Substitutions in a minibinder against a Deinococcus DUF3168 protein

The target is a DUF3168 domain-containing protein from Deinococcus.

Target sequence: MNVAQALAQLFPTLVPARDIHEARPTPLPTGAFWVISEITDAARRDYYPEANGARPQERTLTLLITLYGKEGWTLSDLRPIWQAARAGLANLVTEHPGYPPLRGVTRGAVLPPTPDSDTRRPLAAVRLICVYIE

Starting binder sequence: SEVRNTKAEISEAKEDIAEAQNDVRYYQRKLAAAKKKKPTGAVRRIISVNKRMIANNKQLERELRAGLRSLRRQLRAARRRARAAGEDPNPNS

Computed backbone of the complex, before any changes:
């Protein structure tokens, strides 16, 4: 299980919305839904080789977490759901379950609730910056 | 309304700043605890990661504070527009 899979398994326990996808589905769901996508997974630091020959790396995984509202929703309809989700995502900092073990998660750039012309739904998004050692 | 929406964004930014500060304190505690241990390779990696997490959250705080300054400018402009339109410049605050 990689870090992205561990987060995908944890995400429904941390946020109120439960319709979760790795790419925007076609056709769009009738209700609100989430998309969790990987942006990058990059090595940031090589550590000294271990006596057993292992060469551990510190890596950064960047995810984009997007919440889409229902068609016809206003920004005000989305905002309470978005706020609850952000509170749930904060719990990732204080607990690191999964494989490979998360060492920390930082929230990055936030797109606050805004209209999406392509879907005619409000949406909001946040980047998650996840540090781990492979 | 524009004023109400901008006030909500400001409130959210303030909460995010406080959370980044809490996260810095959390990783500072983990860093201090790790520094008390025998300096094995595993402990050195934990120290490195905690230092990175502190830096990441401090950078996030800086970005959020810059965004908050921008939001405060937007709020002032929104209030001016509401007054010009004969609307309440401070709705339900």
């Amino acid at each position: 299980m990689n870090v992205a899979q561990a987060l995908a398994q944890l995400f429904p326990t941390l946020v109120p919305a439960r319709d979760i996808h790795e790419a925007r589905p076609t056709p769009l769901p009738t209700g609100a839904f989430w998309v969790i996508s990987e942006i990058t997974d990059a090595a940031r630091r090589d550590y000294y080789p271990e006596a057993n020959g292992a060469r551990p790396q510190e890596r950064t995984l960047t995810l984009l977490i997007t919440l889409y509202g229902k068609e016809g929703w206003t920004l005000s309809d989305l905002r309470p759901i978005w706020q609850a989700a952000r509170a749930g995502l904060a719990n990732l900092v204080t607990e690191h379950p999964g494989y490979p073990p998360l060492r920390g998660v930082t929230r990055g750039a936030v797109l606050p609730p805004t209209p999406d012309s392509d879907t005619r739904r409000p949406l909001a998004a946040v980047r998650l910056i996840c540090v781990y050692i492979e | 309304s524009e004023v109400r929406n901008t006030k909500a964004e400001i409130s959210e930014a303030k909460e995010d700043i406080a959370e980044a500060q809490n996260d810095v304190r959390y990783y500072q505690r983990k860093l201090a605890a790790a520094k008390k241990k025998k300096p094995t390779g595993a402990v050195r990696r934990i120290i490195s990661v905690n230092k990175r997490m502190i830096a990441n959250n401090k950078q996030l705080e800086r970005e959020l504070r810059a965004g908050l300054r921008s939001l405060r400018r937007q709020l002032r402009a929104a209030r001016r527009r509401a007054r010009a339109a004969g609307e309440d410049p401070n709705p339900n605050s």

All structures and changes in binding described here come from computation, not from measurement.

If the binder takes lysine in place of Arg52 and threonine in place of Asn57, both on its second helix, the complex is predicted to form far less readily. In the starting design, which is the first reference, Arg52 makes a salt bridge with target Glu58 and rests against target Val131, while Asn57 only grazes target Thr106. The variant cannot be placed reliably on the target. Lysine may be a poor stand-in for arginine's broad, flat tip, but the two effects cannot be separated.

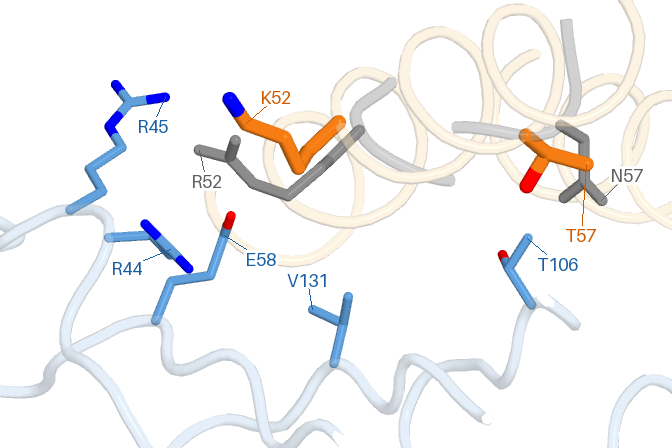
Lysine in place of Arg52 and threonine in place of Asn57, overlaid on the reference pose, with old side chains gray, new ones orange and target Arg44, Arg45, Glu58, Thr106 and Val131 blue. Dashes in these pictures mark polar contacts in a single prediction; a bond that most other predictions lack is treated as absent in the text.

Glutamate in place of Arg45 with valine in place of Ile46 renders the binder much less sticky toward the target in the prediction, with no dependable pose. In the reference, binder Arg45 lies against target Tyr47, Pro56 and Ile133 and pairs with Glu50, while binder Ile46 skims target Arg103. The charge reversal may turn attraction to Glu50 into repulsion, though the valine could also contribute.

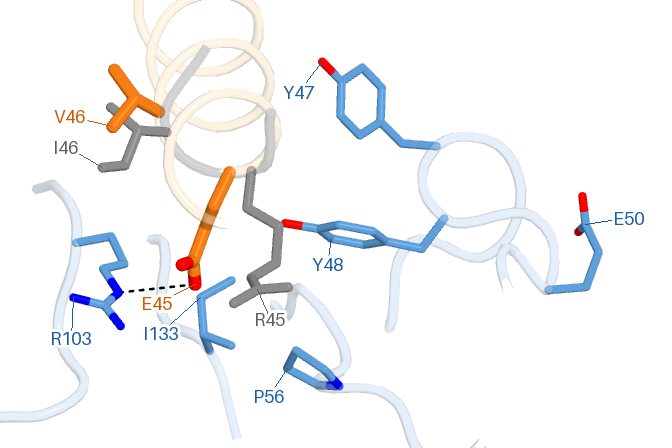
Glutamate in place of Arg45 and valine in place of Ile46, with target Tyr47, Glu50, Arg103 and Ile133.

Serine in place of Asn56, on the second helix, likely disfavors complex formation, and the modelled binding position becomes uncertain. The asparagine makes only glancing contact with target Thr106 and Val131. Serine may be too short to reach them, but such light contacts do not fully explain the loss.

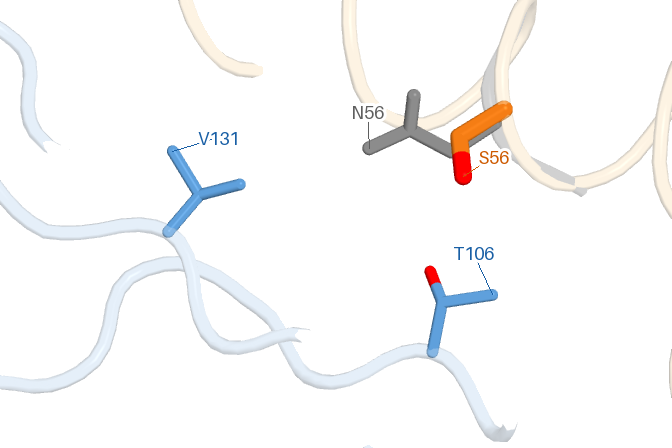
Serine in place of Asn56, overlaid on the reference pose, with target Thr106 and Val131.

The variant with serine in place of Glu9, on the first helix, is predicted to be a much stronger binder and becomes the reference. Both side chains sit against target Pro112, but serine adds a hydrogen bond to target Arg79, suggesting that a small polar group fits here better than a long acid. Binder Asn5 gains contacts with target Leu75 and Arg79, and the salt bridge to target Arg86 passes from binder Glu12 to Glu15.

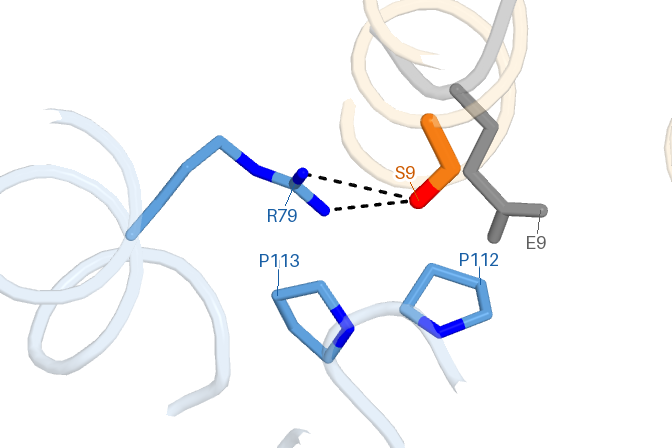
Serine in place of Glu9, with target Arg79, Pro112 and Pro113.

With arginine in place of Ala8 and histidine in place of Glu12, the computed interaction is severely undermined, and no trustworthy pose emerges. In the reference, Ala8 sits against target Arg79, while Glu12 forms a salt bridge with that arginine and hydrogen bonds with target Gln83 and Arg86. Adding a bulky cation while removing an acid probably suits this basic target helix poorly.

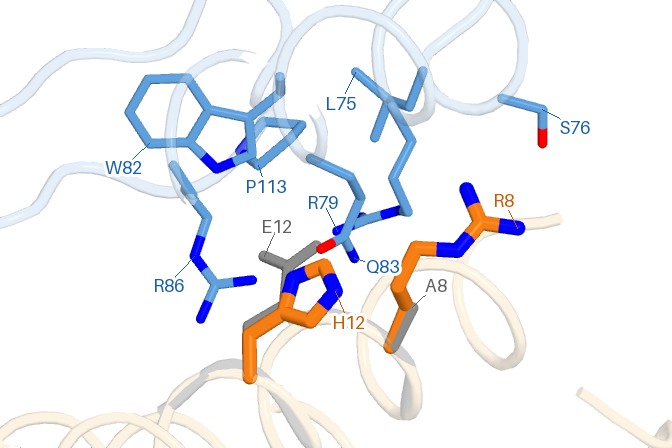
Arginine in place of Ala8 and histidine in place of Glu12, overlaid on the reference pose, with target Arg79, Trp82, Gln83 and Arg86.

Provided tyrosine stands in place of Lys30 and histidine in place of Arg52, the binder's hold is expected to loosen. Lys30, on the first helix, pairs with target Glu95, whereas tyrosine finds no lasting partner. His52 hydrogen bonds to target Arg44, Glu58 and Thr60 but lacks arginine's salt bridge to Glu58. The new bonds apparently do not make up for the lost charge pairing, though neither substitution is tested alone.

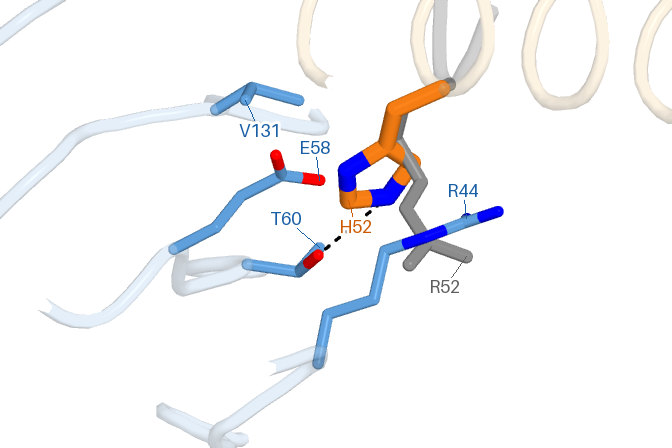
Histidine in place of Arg52, with target Arg44, Glu58, Thr60 and Val131.

If the binder takes aspartate in place of Ile46 and alanine in place of Leu60, both on the second helix, the complex is predicted to form more readily. This variant becomes the reference, keeping Ser9. Ile46 has no persistent contact, while aspartate forms a salt bridge with target Arg103. Leu60 presses on target Arg107 and Gly108, which alanine only brushes. Binder Asn57 also settles against target Thr106, and binder Glu63 gains a hydrogen bond to the backbone of target Ala109. The benefit may come from the charge pair, from closer seating over the smaller side chain, or from both.

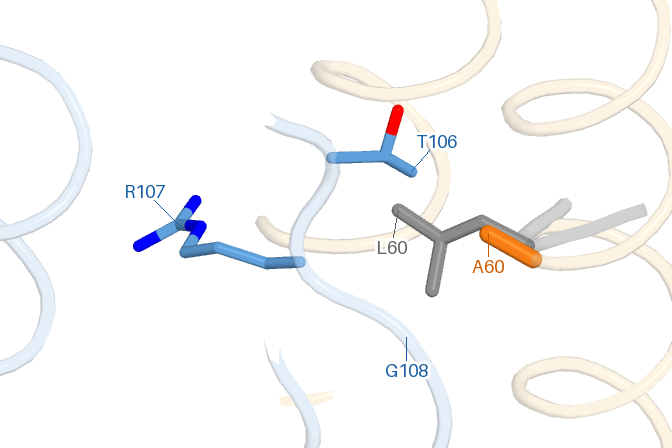
Alanine in place of Leu60, with target Thr106, Arg107 and Gly108.

Glutamate in place of Tyr27 with glutamine in place of Asn57 renders the modelled binder no more or less sticky, and neither is kept. Tyr27, on the first helix, only skims target Arg103 and Gly104, and glutamate makes no regular contact. Gln57 still leans on target Thr106 without asparagine's hydrogen bond, and the bond from binder Glu63 to target Ala109 also lapses. Both bonds seem dispensable here.

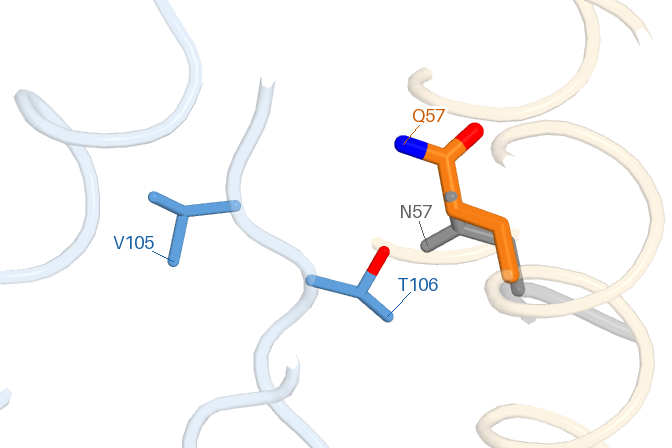
Glutamine in place of Asn57, with target Val105 and Thr106.

Aspartate in place of Asn5 with leucine in place of binder Arg45 is predicted to leave complex formation about unaffected, so the reference stands. Asp5 retains the contacts with target Leu75 and Arg79 and adds a hydrogen bond to Ser76. Leu45 covers target Tyr47 and Ile133 as arginine does, although binder Ser48 loses touch with the target's own Arg45. The preserved packing may explain the even result.

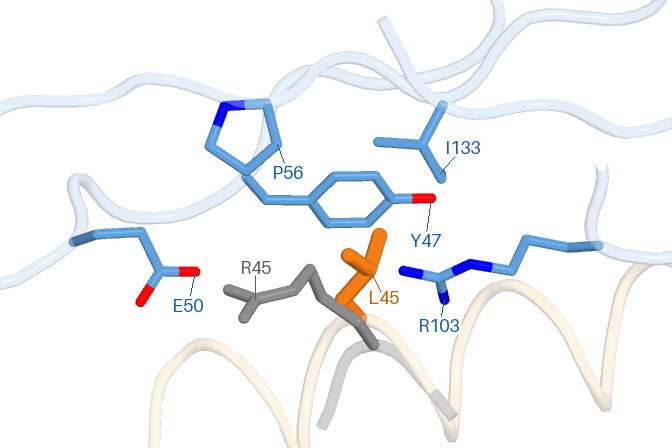
Leucine in place of binder Arg45, with target Tyr47, Glu50, Pro56, Arg103 and Ile133.

The variant with valine in place of Ser9 and leucine in place of Asn57 is computed to be a far weaker binder, without a well-defined pose. Neither new side chain can hydrogen bond as Ser9 does to target Arg79 and Asn57 to target Thr106. Since Gln57 gives up the latter bond harmlessly, suspicion falls more on the branched, nonpolar valine at position 9, but this is an inference.

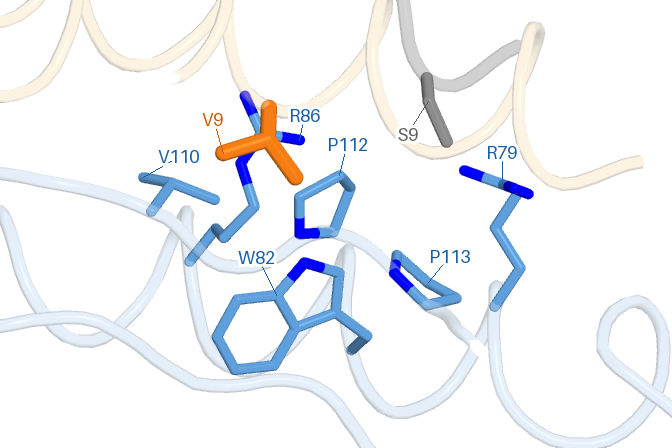
Valine in place of Ser9, overlaid on the reference pose, with target Arg79, Trp82, Pro112 and Pro113.

With tryptophan in place of Glu12 and lysine in place of Arg52, the predicted interaction is undermined. Tryptophan trades glutamate's polar bonds for packing against target Arg79, Trp82, Pro113 and Ala124. Target Arg79 loses its links to binder Asn5, Ala8 and Ser9 and turns to Ser11 and Glu15. Lys52 scarcely reaches target Glu58 and Val131, both of which arginine engages. Either disturbance could account for the decline.

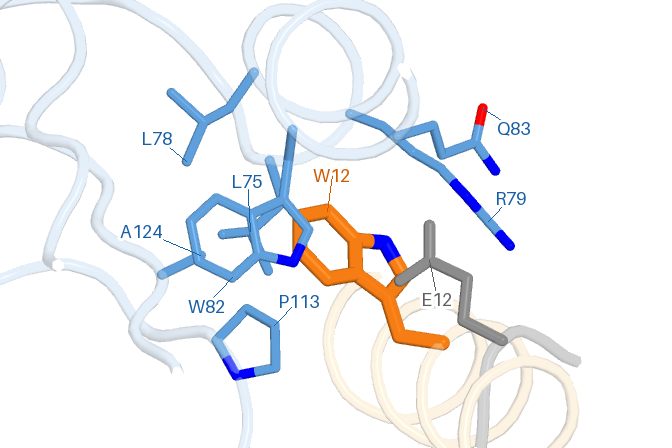
Tryptophan in place of Glu12, with target Arg79, Trp82, Gln83, Pro113 and Ala124.

Provided alanine stands in place of Leu71, the binder's hold is expected to loosen sharply. This leucine, late in the second helix, lies against target Pro112, and without it no reliable complex is modelled. Alanine is probably too short to supply that hydrophobic contact.

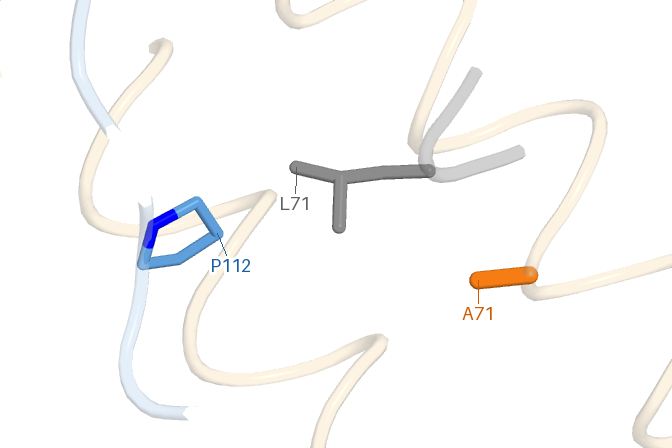
Alanine in place of Leu71, overlaid on the reference pose, with target Pro112.

If the first helix takes phenylalanine in place of Asn5 and arginine in place of Glu19, the complex is predicted to form about as readily, and neither is kept. Phenylalanine preserves the contact with target Leu75 and adds packing against Arg79 and Pro113. Arg19 gives up a salt bridge to target Arg107 and brings positive charge near it and Arg86. A gain and a penalty may cancel, or both may be small.

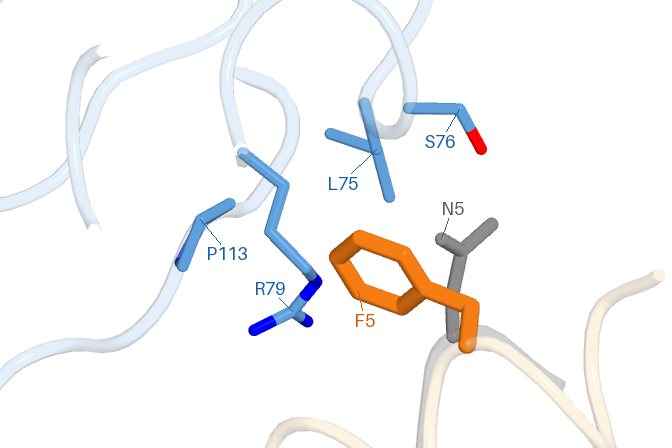
Phenylalanine in place of Asn5, with target Leu75, Ser76, Arg79 and Pro113.

Leucine in place of binder Arg45, on its own, renders the binder about as sticky as the reference in the prediction and is not adopted. It again rests on target Tyr47 and Ile133, and binder Ser48 again parts from target Arg45. Position 45 thus appears to need nonpolar surface, which arginine's stem also offers, more than positive charge.

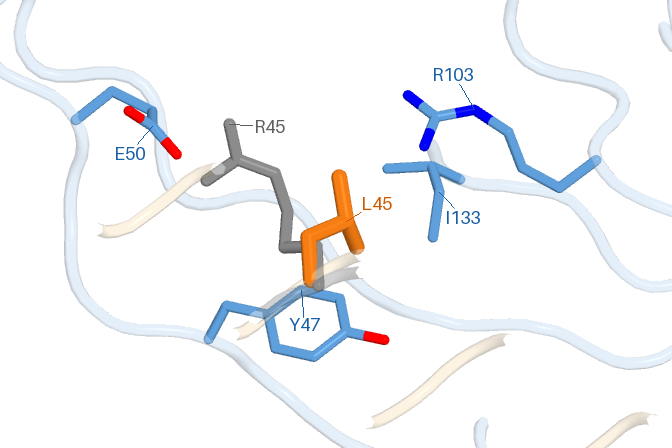
Leucine in place of binder Arg45, with target Tyr47, Glu50, Arg103 and Ile133.

Leucine in place of Glu63, on the second helix, is predicted to disfavor complex formation strongly. Glutamate lies against target Ala109 and hydrogen bonds to its backbone, whereas the variant sits in a different pose, with leucine against target Leu123. Other variants lose that hydrogen bond at no evident cost, so its loss is an incomplete explanation. The new hydrophobic side chain may encourage the alternative placement.

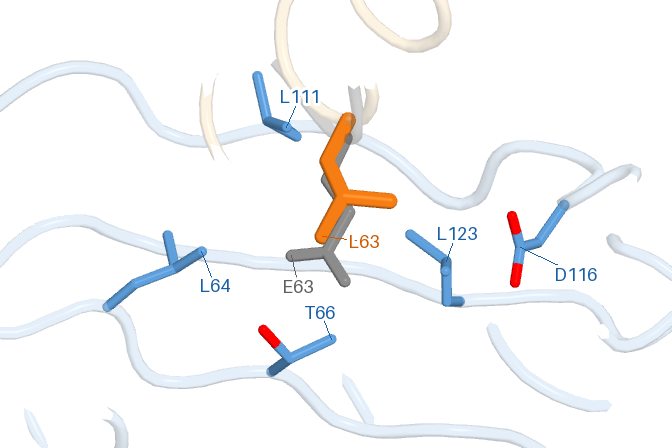
Leucine in place of Glu63, with the reference overlaid on the variant's pose beside target Leu64, Thr66, Leu111, Asp116 and Leu123.

The variant with asparagine in place of binder Arg44 is computed to be about as effective a binder, and the reference stays. Neither side chain keeps up contact with the target from this second-helix position, which probably explains the indifference.

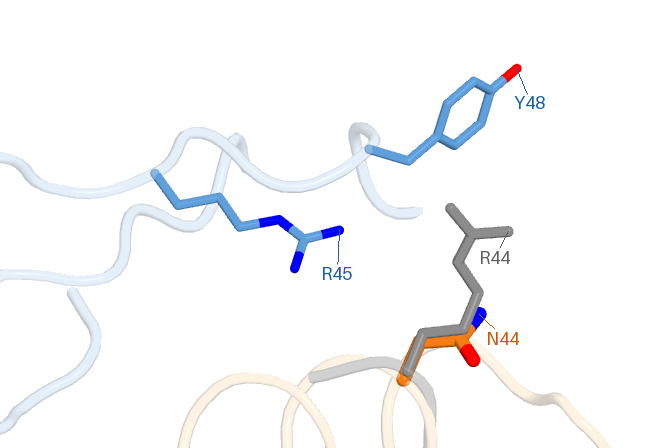
Asparagine in place of binder Arg44, with target Arg45 and Tyr48.

With valine in place of Asn57, the modelled interaction is essentially undisturbed, and the substitution is not kept. Valine stays against target Thr106 without the hydrogen bond. Binder Asn56 loses its contact with Thr106 and binder Glu63 its bond to target Ala109. In possible compensation, binder Asp23 bonds to Thr106, and binder Tyr26 and Tyr27 meet target Val93.

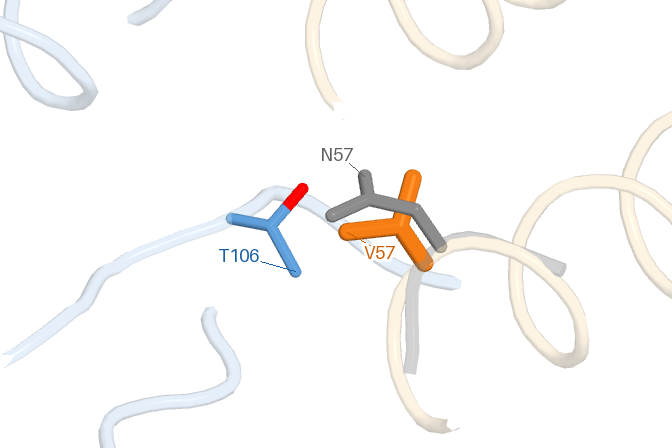
Valine in place of Asn57, with target Thr106.

The best design overall has serine in place of Glu9, aspartate in place of Ile46 and alanine in place of Leu60. It is predicted to bind far better than the start, with a confidently modelled interface.

Final binder sequence: SEVRNTKASISEAKEDIAEAQNDVRYYQRKLAAAKKKKPTGAVRRDISVNKRMIANNKQAERELRAGLRSLRRQLRAARRRARAAGEDPNPNS

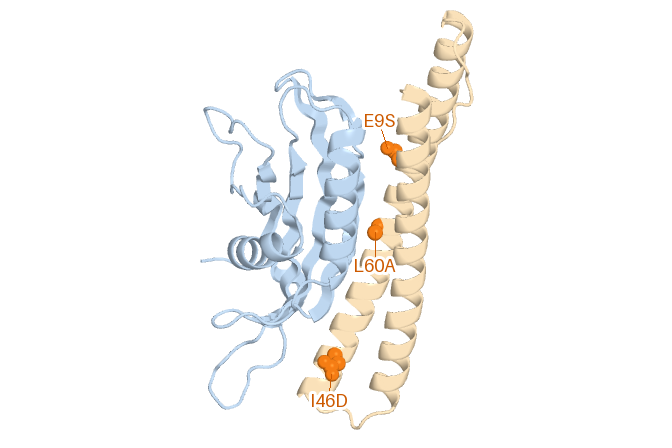
The final complex, with the target pale blue, the binder pale orange and the side chains that differ from the start as orange spheres.

On the binder's first helix, the predictions favor a small hydrogen-bonding residue at position 9, beside target Arg79 and Pro112. Acids at binder positions 12, 15, 16 and 19 face target Arg79, Arg86 and Arg107, though the one at 19 appears replaceable. Variants with larger side chains at 8 or 12, or valine at 9, fare poorly, always alongside another substitution.

On the second helix, the predictions favor Leu71 against target Pro112, Glu63 at target Ala109 and Asn56 near target Thr106, each supported by a single substitution. Paired substitutions point to arginine at 52 for target Glu58, and to an acid at 46 for target Arg103 together with a small residue at 60. Binder position 45 accepts arginine or leucine over target Tyr47 and Ile133, and positions 5, 44 and 57 allow some variety. The changes to avoid are shortening Leu71 or Asn56, making Glu63 hydrophobic and, less certainly, replacing Arg52 or putting an acid at 45 near target Glu50.